# Designing a helical minibinder against RpfC

The binder covers a largely helical surface on the sensory/regulatory protein RpfC from Prochlorococcus. One side is a helix bearing acidic and aliphatic side chains. Beside it lie a short helical stretch presenting proline and phenylalanine, and a loop with an exposed leucine.

Target sequence: MNQTNSHNHIEKSGKTHPLTVAIVDDDPRVRELLKEEIQDEGHHVLSFESAETFLDNSSLESIDLVLLDLMMPGMNGLECLQQLHRQACHDKLPRIVVVSALSDPSKQRQVLEAGAESYVIKPDLFERLPTLLNGSTP

Starting binder: MSKKRRKKRRRRKKRMEKYIEFIEDMLEELIREGGDDEEYREIVAYWLKRLKLYRREAREEKAQ

Co-folded model of the target and the binder:
Amino acid sequence: MNQTNSHNHIEKSGKTHPLTVAIVDDDPRVRELLKEEIQDEGHHVLSFESAETFLDNSSLESIDLVLLDLMMPGMNGLECLQQLHRQACHDKLPRIVVVSALSDPSKQRQVLEAGAESYVIKPDLFERLPTLLNGSTP
Amino acid sequence: MSKKRRKKRRRRKKRMEKYIEFIEDMLEELIREGGDDEEYREIVAYWLKRLKLYRREAREEKAQ
Repeated sequence: MNQTNSHNHIEKSGKTHPLTVAIVDDDPRVRELLKEEIQDEGHHVLSFESAETFLDNSSLESIDLVLLDLMMPGMNGLECLQQLHRQACHDKLPRIVVVSALSDPSKQRQVLEAGAESYVIKPDLFERLPTLLNGSTP
Repeated sequence: MSKKRRKKRRRRKKRMEKYIEFIEDMLEELIREGGDDEEYREIVAYWLKRLKLYRREAREEKAQ
């Protein structure tokens, strides 16, 4: 009788599998910069200029990673994150990374407690992005 | 093979220049909005540190 842990670990062909990445940020410069960088690494990008359009128009099942701006007009990133968890119809949500212009320990705690994977300030984002795109199984 | 790598490096270098410009613009906004607030001064200092690093990297890429 075979145990479930006797399987091979040969399924490493996924080391460059294309991700689908959603960018939610009201600044068109941010959306363009991130889109170009992510696409140059072979991934798919969906971009949204607001939390409302993201929540109304996205299929969460098809998204692997969300880069979610914290400070947006209307619904902010924390409210969006909380709404995603409230509306989840499935056991899994995409990985969510919150992005902000400001370093704020209180906001960082709030977004991590609400389920974000991490909190990244915008001047770090270009350096962090390769790790975020490849770090799903560290 | 070497043509693809040079093209990708040129695209990334162009994106780094755009990123530097974005950081410069945001830094001006942060300084204007924050005034003398100590927390904003610390944030501005970190943004400046990152800007200087990216500017140095961009100069080193041109020298090669």

The binder's first helix runs along target R29 to E41 and reaches target P123 and F126. Its second faces target A101, L102 and I121 to E127. Below, residues belong to the binder unless marked as the target's. All structures and mutation effects are inferred by computation, not measured. Each mutant is compared with the baseline, the best design so far.

## The acidic helix and the neighboring proline

Taken together, R15Y and L30M appear to strongly disfavor binding in the prediction. R15 forms salt bridges with target E37 and D40, which tyrosine cannot make, while L30 only grazes target L102. The mutant has no reliable placement, so blaming position 15 is an inference.

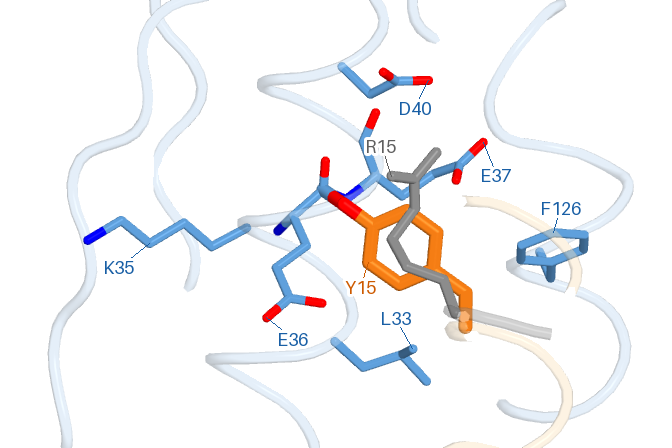
R15Y, with the old side chain gray, the new one orange and target residues blue, including E36, E37, D40 and F126. In every panel, a dashed line is a polar contact in that particular model; the text goes by what most predictions agree on, which may be fewer bonds.

The sequence containing K8A and R15W is predicted to bind more loosely. A8 gives up the salt bridge to target E41. W15 rests against target L33, E37 and F126 and hydrogen-bonds to the L33 backbone, but this apparently cannot repay the lost charge pairs. Y19 also loses its bond to the target F126 backbone.

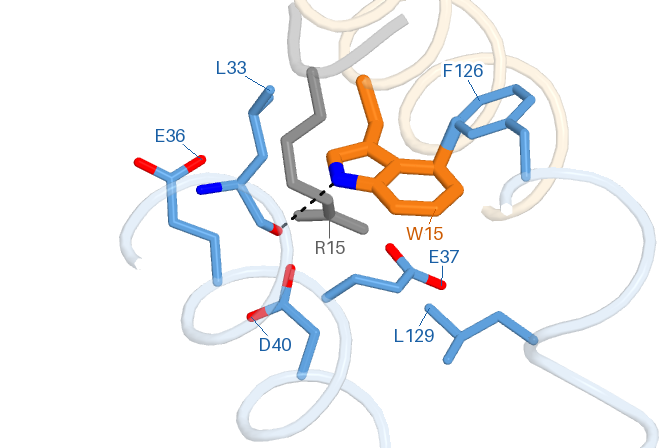
R15W among target L33, E37, D40 and F126.

Y19F with R50F makes predicted binding much weaker. Y19 hydrogen-bonds to the backbone of target K122, P123 and F126, while R50, on the second helix, pairs with target D124 and E127. Phenylalanine supplies neither hydroxyl nor charge, and either loss could explain why no clear complex emerges.

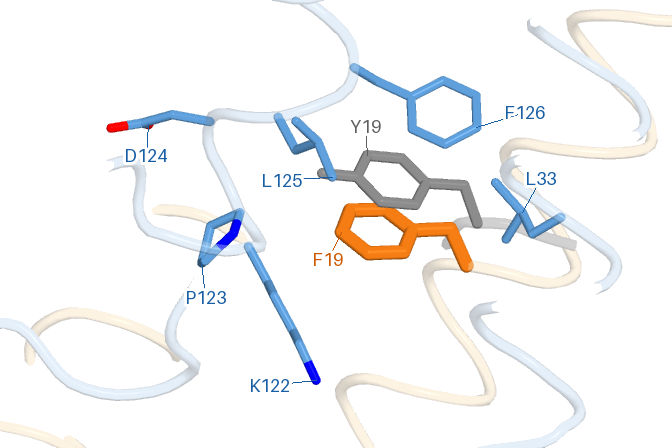
Y19F beside target K122, P123 and F126.

The M16N, R50A mutant is computed to reduce affinity sharply. M16 lies against target F126, a contact less suited to polar asparagine, and alanine cannot replace the salt bridges of R50. The binder's position becomes uncertain. R50 is again a suspect, though again it does not change alone.

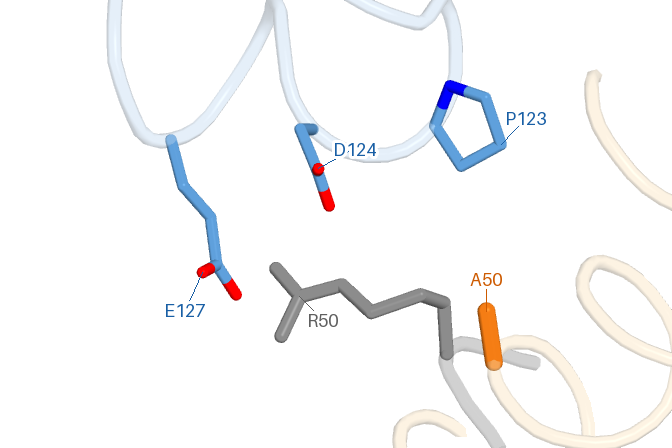
R50A near target P123, D124 and E127.

For R12E with E29K, the predicted effect on binding is unfavorable. R12 pairs with target E37 and touches target F126, while binder E29 lies at the edge of target R29. Both reversals would bring like charges together, a plausible cause, although there is no dependable structure to check.

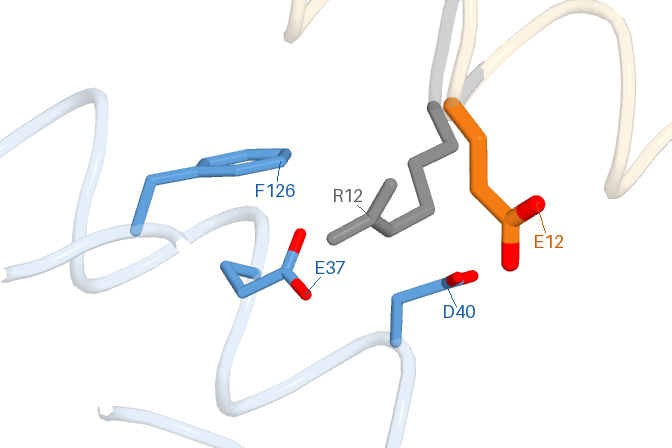
R12E near target E37, D40 and F126.

## Around the target's phenylalanine

As a pair, M16V and Y19I are predicted to disfavor binding strongly. Both original residues lean on target F126. Their shorter, beta-branched replacements suit helices less well, and isoleucine has no hydroxyl to offer the target backbone. Either effect may contribute to the unresolved placement.

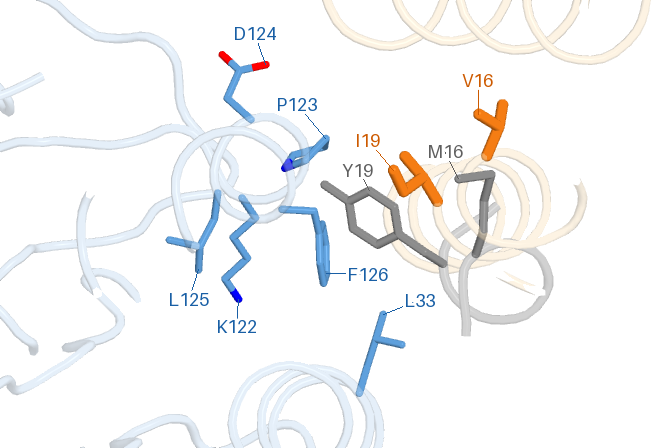
Y19I and M16V beside target K122, P123 and F126.

The sequence containing R15L and Y19I is expected to bind far more loosely. The salt bridges of R15 and the hydrogen bonds of Y19 depend on polar groups that these aliphatic side chains lack. No trustworthy arrangement results, suggesting that hydrophobic bulk is not enough here.

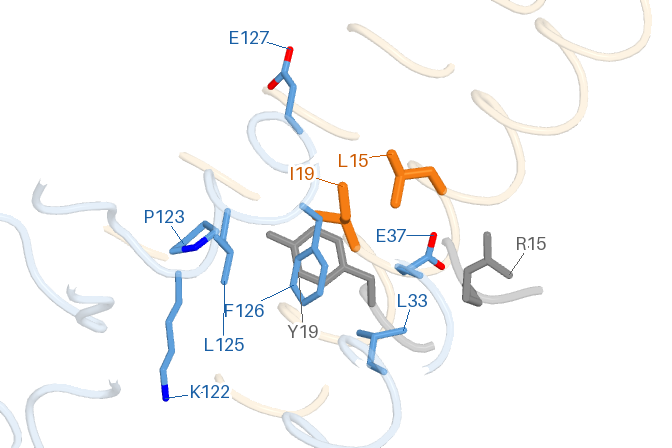
Y19I and R15L with target L33, E37, P123 and F126.

R15L with Y19N makes modelled binding weaker. The binder shifts, setting L15 against target E37 and P130, while N19 touches target F126 and bonds to the target P123 backbone. R11 trades target D40 for E41, which K8 releases. The penalty is milder than with Y19I on the same R15L background, perhaps because asparagine can still donate a hydrogen bond.

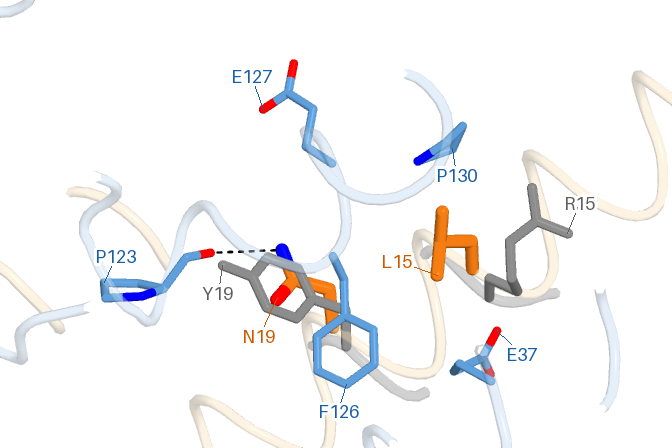
Y19N and R15L near target E37, P123, F126 and P130, with the old binder laid onto the new pose.

The R15Y, Y46W mutant has reduced predicted affinity. In a shifted complex, Y15 bonds to the target K122 backbone, while Y19 loses its bonds to target K122 and P123. On the second helix, W46 touches target S103, abandoning the packing of Y46 on target I121 and P123 and its hydrogen bond to target D124.

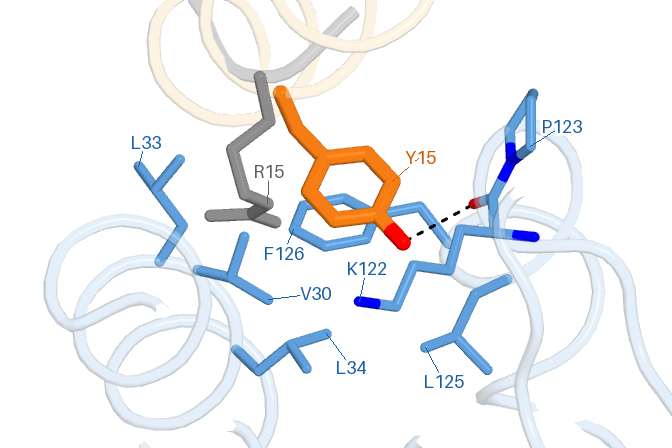
R15Y near target L33, K122 and F126, with the old binder superposed on the new pose.

For R15D with Y40F, the binding prediction is strongly unfavorable, and the docking is uncertain. Y40, on the second helix, has no consistent target partner. Aspartate at position 15 would face target E37 and D40, so repulsion is a likely contributor.

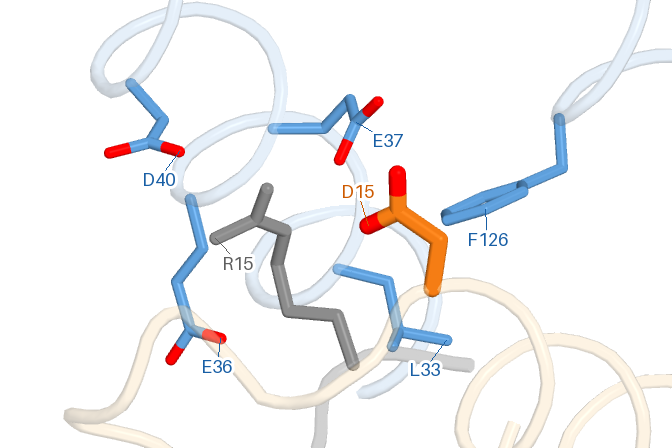
R15D near target E36, E37 and D40, with the mutant laid onto the earlier pose.

## The central aromatics and the flanking contacts

Together, R15Y and W47H are computed to disfavor binding heavily. W47, on the second helix, covers target A101, K122 and P123 and hydrogen-bonds to the A101 backbone. Histidine offers less surface, which may compound the loss of the R15 salt bridges. The new contacts cannot be assigned reliably.

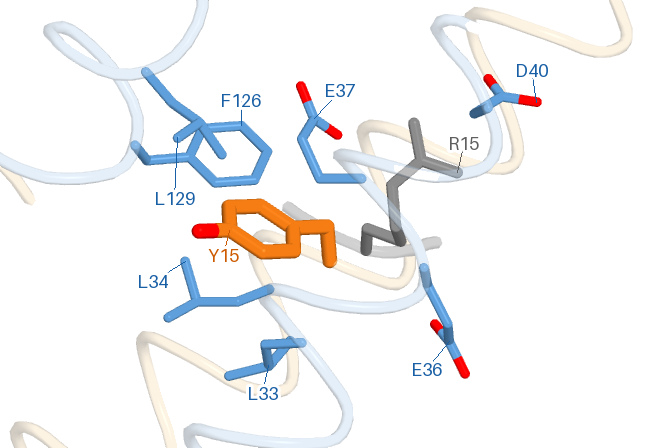
R15Y near target L33, E37, D40 and F126, with the mutant superposed on the earlier pose.

The sequence containing R15H and W47Y is predicted to bind about as tightly as the baseline. H15 hydrogen-bonds to target E37, and Y47 keeps the bond to the target A101 backbone and the contact with P123. Elsewhere, I23 and M26 gain packing on target P123 and A101, respectively. Preserving polar partners may make these replacements tolerable, but neither is carried forward.

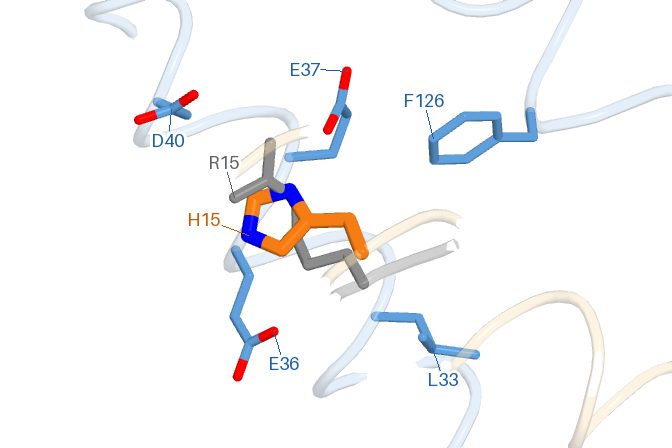
R15H among target E36, E37, D40 and F126.

K8R with M16W makes computed binding weaker. R8 does not hold the lysine's contacts with target D40 and E41, and W16 does not retain target F126. Nearby R12 loses target E37 and F126 as well. Conserving charge or hydrophobicity does not guarantee a conserved fit.

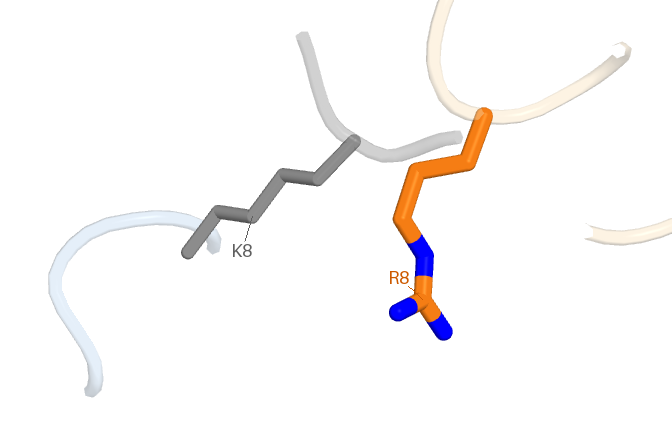
K8R, with the old binder laid onto the new pose and no target residue close enough to draw.

The L30A, Y40F mutant lowers modelled affinity. A30 loses a faint contact with target L102, and F40 now rests on that leucine. Farther away, Y19 loses its bonds to the backbone of target P123 and F126. That may be the cost, though the local contacts do not explain how it arises.

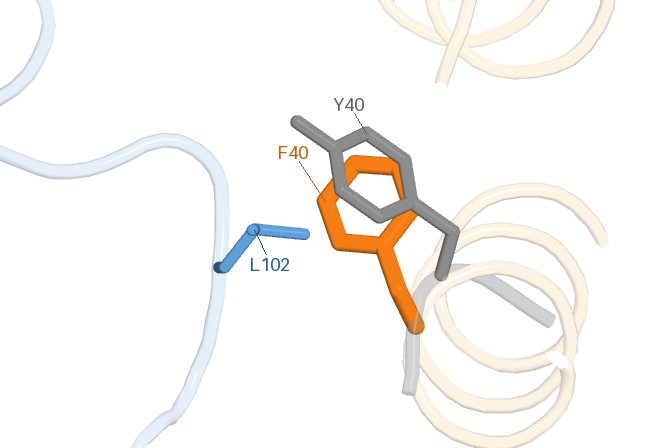
Y40F beside target L102, with the old binder superposed on the new pose.

For R15N with Y46F, the expected effect on binding is very unfavorable. Asparagine is shorter than arginine and cannot form its salt bridges, while phenylalanine lacks the hydroxyl that Y46 offers target D124. Weakening polar anchors on both helices may be why the binder finds no definite position.

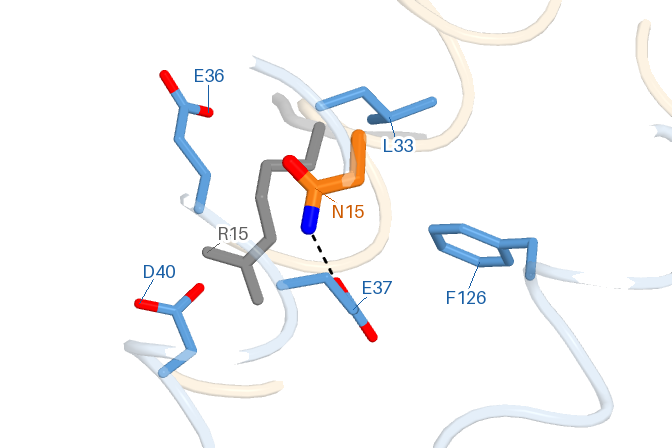
R15N near target E36, E37, D40 and F126.

Taken together, Y19F and W47R appear to disfavor binding in the model. The binder moves, and F19 settles among target V30, L33, L34, K122, L125 and F126 without the tyrosine's hydrogen bonds. R47 touches target L102 instead of the tryptophan's site. Broader packing at position 19 seems insufficient to offset these losses.

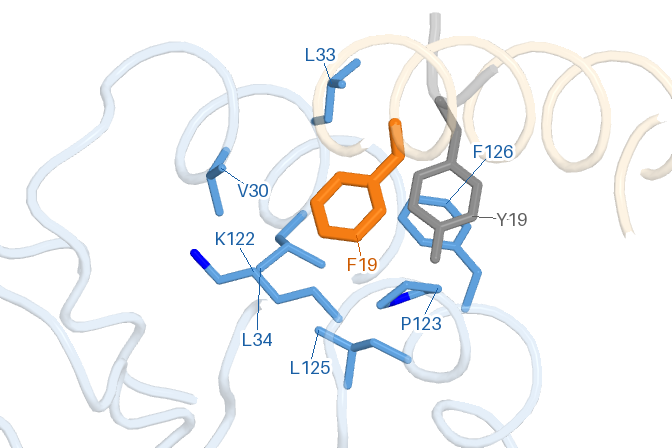
Y19F among target V30, L33, L34, L125 and F126.

The sequence containing K8D and K18I is predicted to bind much more loosely. The lysines pair with target E41 and E36, respectively. The mutations remove those attractions and add an acid near an acidic surface, a likely reason that no credible complex forms.

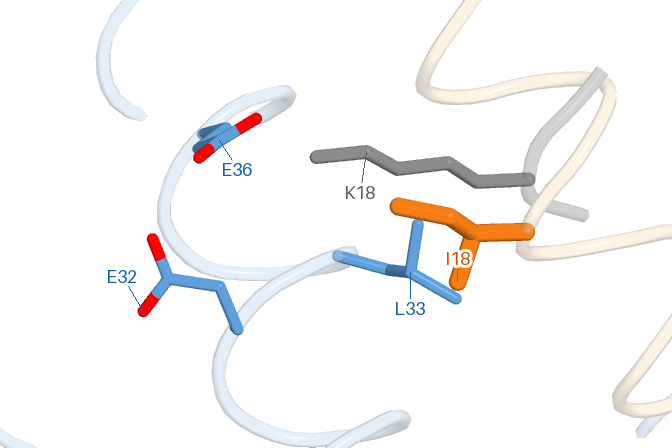
K18I beside target E32, L33 and E36.

## The leucine loop and the start of the acidic helix

F22Y with I43S makes predicted binding stronger. Y22 preserves the ring's packing on target R29, V30 and L33. S43, on the second helix, still touches target L102 and adds a hydrogen bond to the target S103 backbone. That bond is a plausible source of the gain, but neither mutation is tested alone. Binder E39 also ends up near the like charge of target D104. This mutant becomes the baseline.

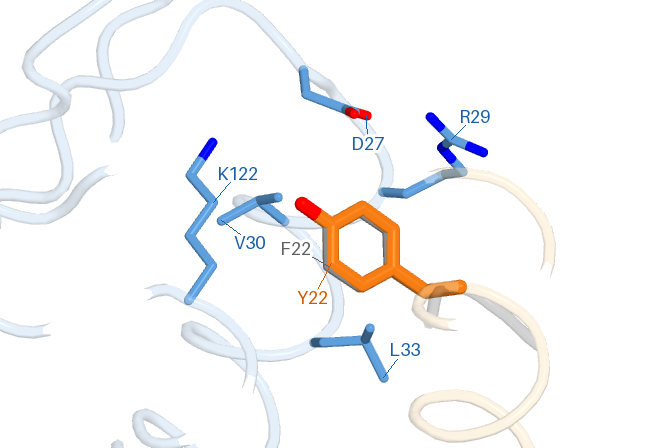
F22Y beside target D27, R29, V30 and L33.

On that baseline, E39I with L53M is computed to enhance affinity. Both sit on the second helix. E39 lay against target D104, acid beside acid, whereas I39 keeps that contact without the charge and also reaches target L102. Relieved repulsion and added packing probably help. Position 53 has no persistent target contact before or after, so its contribution is unknown. Both mutations are kept.

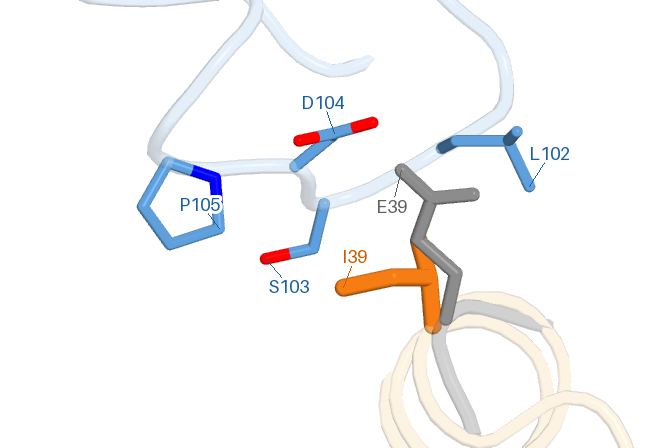
E39I beside target L102, S103, D104 and P105.

## The whole interface

The best design carries F22Y, E39I, I43S and L53M. Its interface is confidently modelled, and its predicted binding is far better than that of the start.

Final binder: MSKKRRKKRRRRKKRMEKYIEYIEDMLEELIREGGDDEIYRESVAYWLKRLKMYRREAREEKAQ

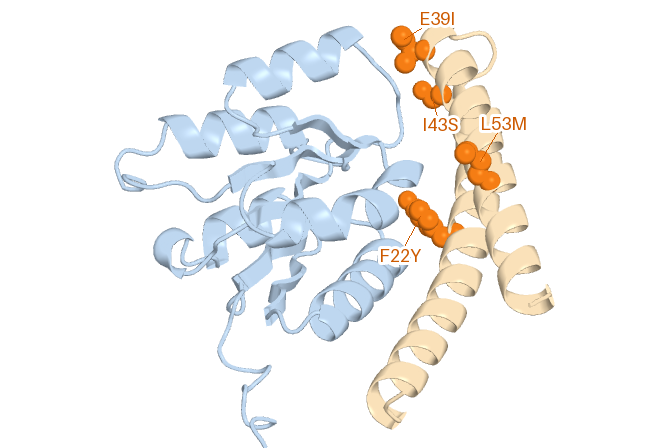
The final complex, with the target pale blue, the binder pale orange and side chains that differ from the start as orange spheres.

The predictions favor a positive face on the first helix, with K8, R11, R12 and R15 meeting target E37, D40 and E41. Position 15 seems to need a polar bond to target E37, which histidine can supply alongside W47Y. Farther along, acidic D25 and E29 complement target R29, and an aromatic ring at position 22 covers target V30 and L33.

At the center, they favor aromatics that also donate hydrogen bonds: Y19, W47 and Y54 to the target backbone, and Y46 to target D124, with R50 pairing with target D124 and E127. At the loop around target L102, the favored design has a small hydroxyl side chain at 43 and a hydrophobic one at 39.

The predictions argue against acids facing the target's acids, and against trading polar anchors for bulk alone. Because every mutation came paired with another, these preferences for individual positions remain inferences.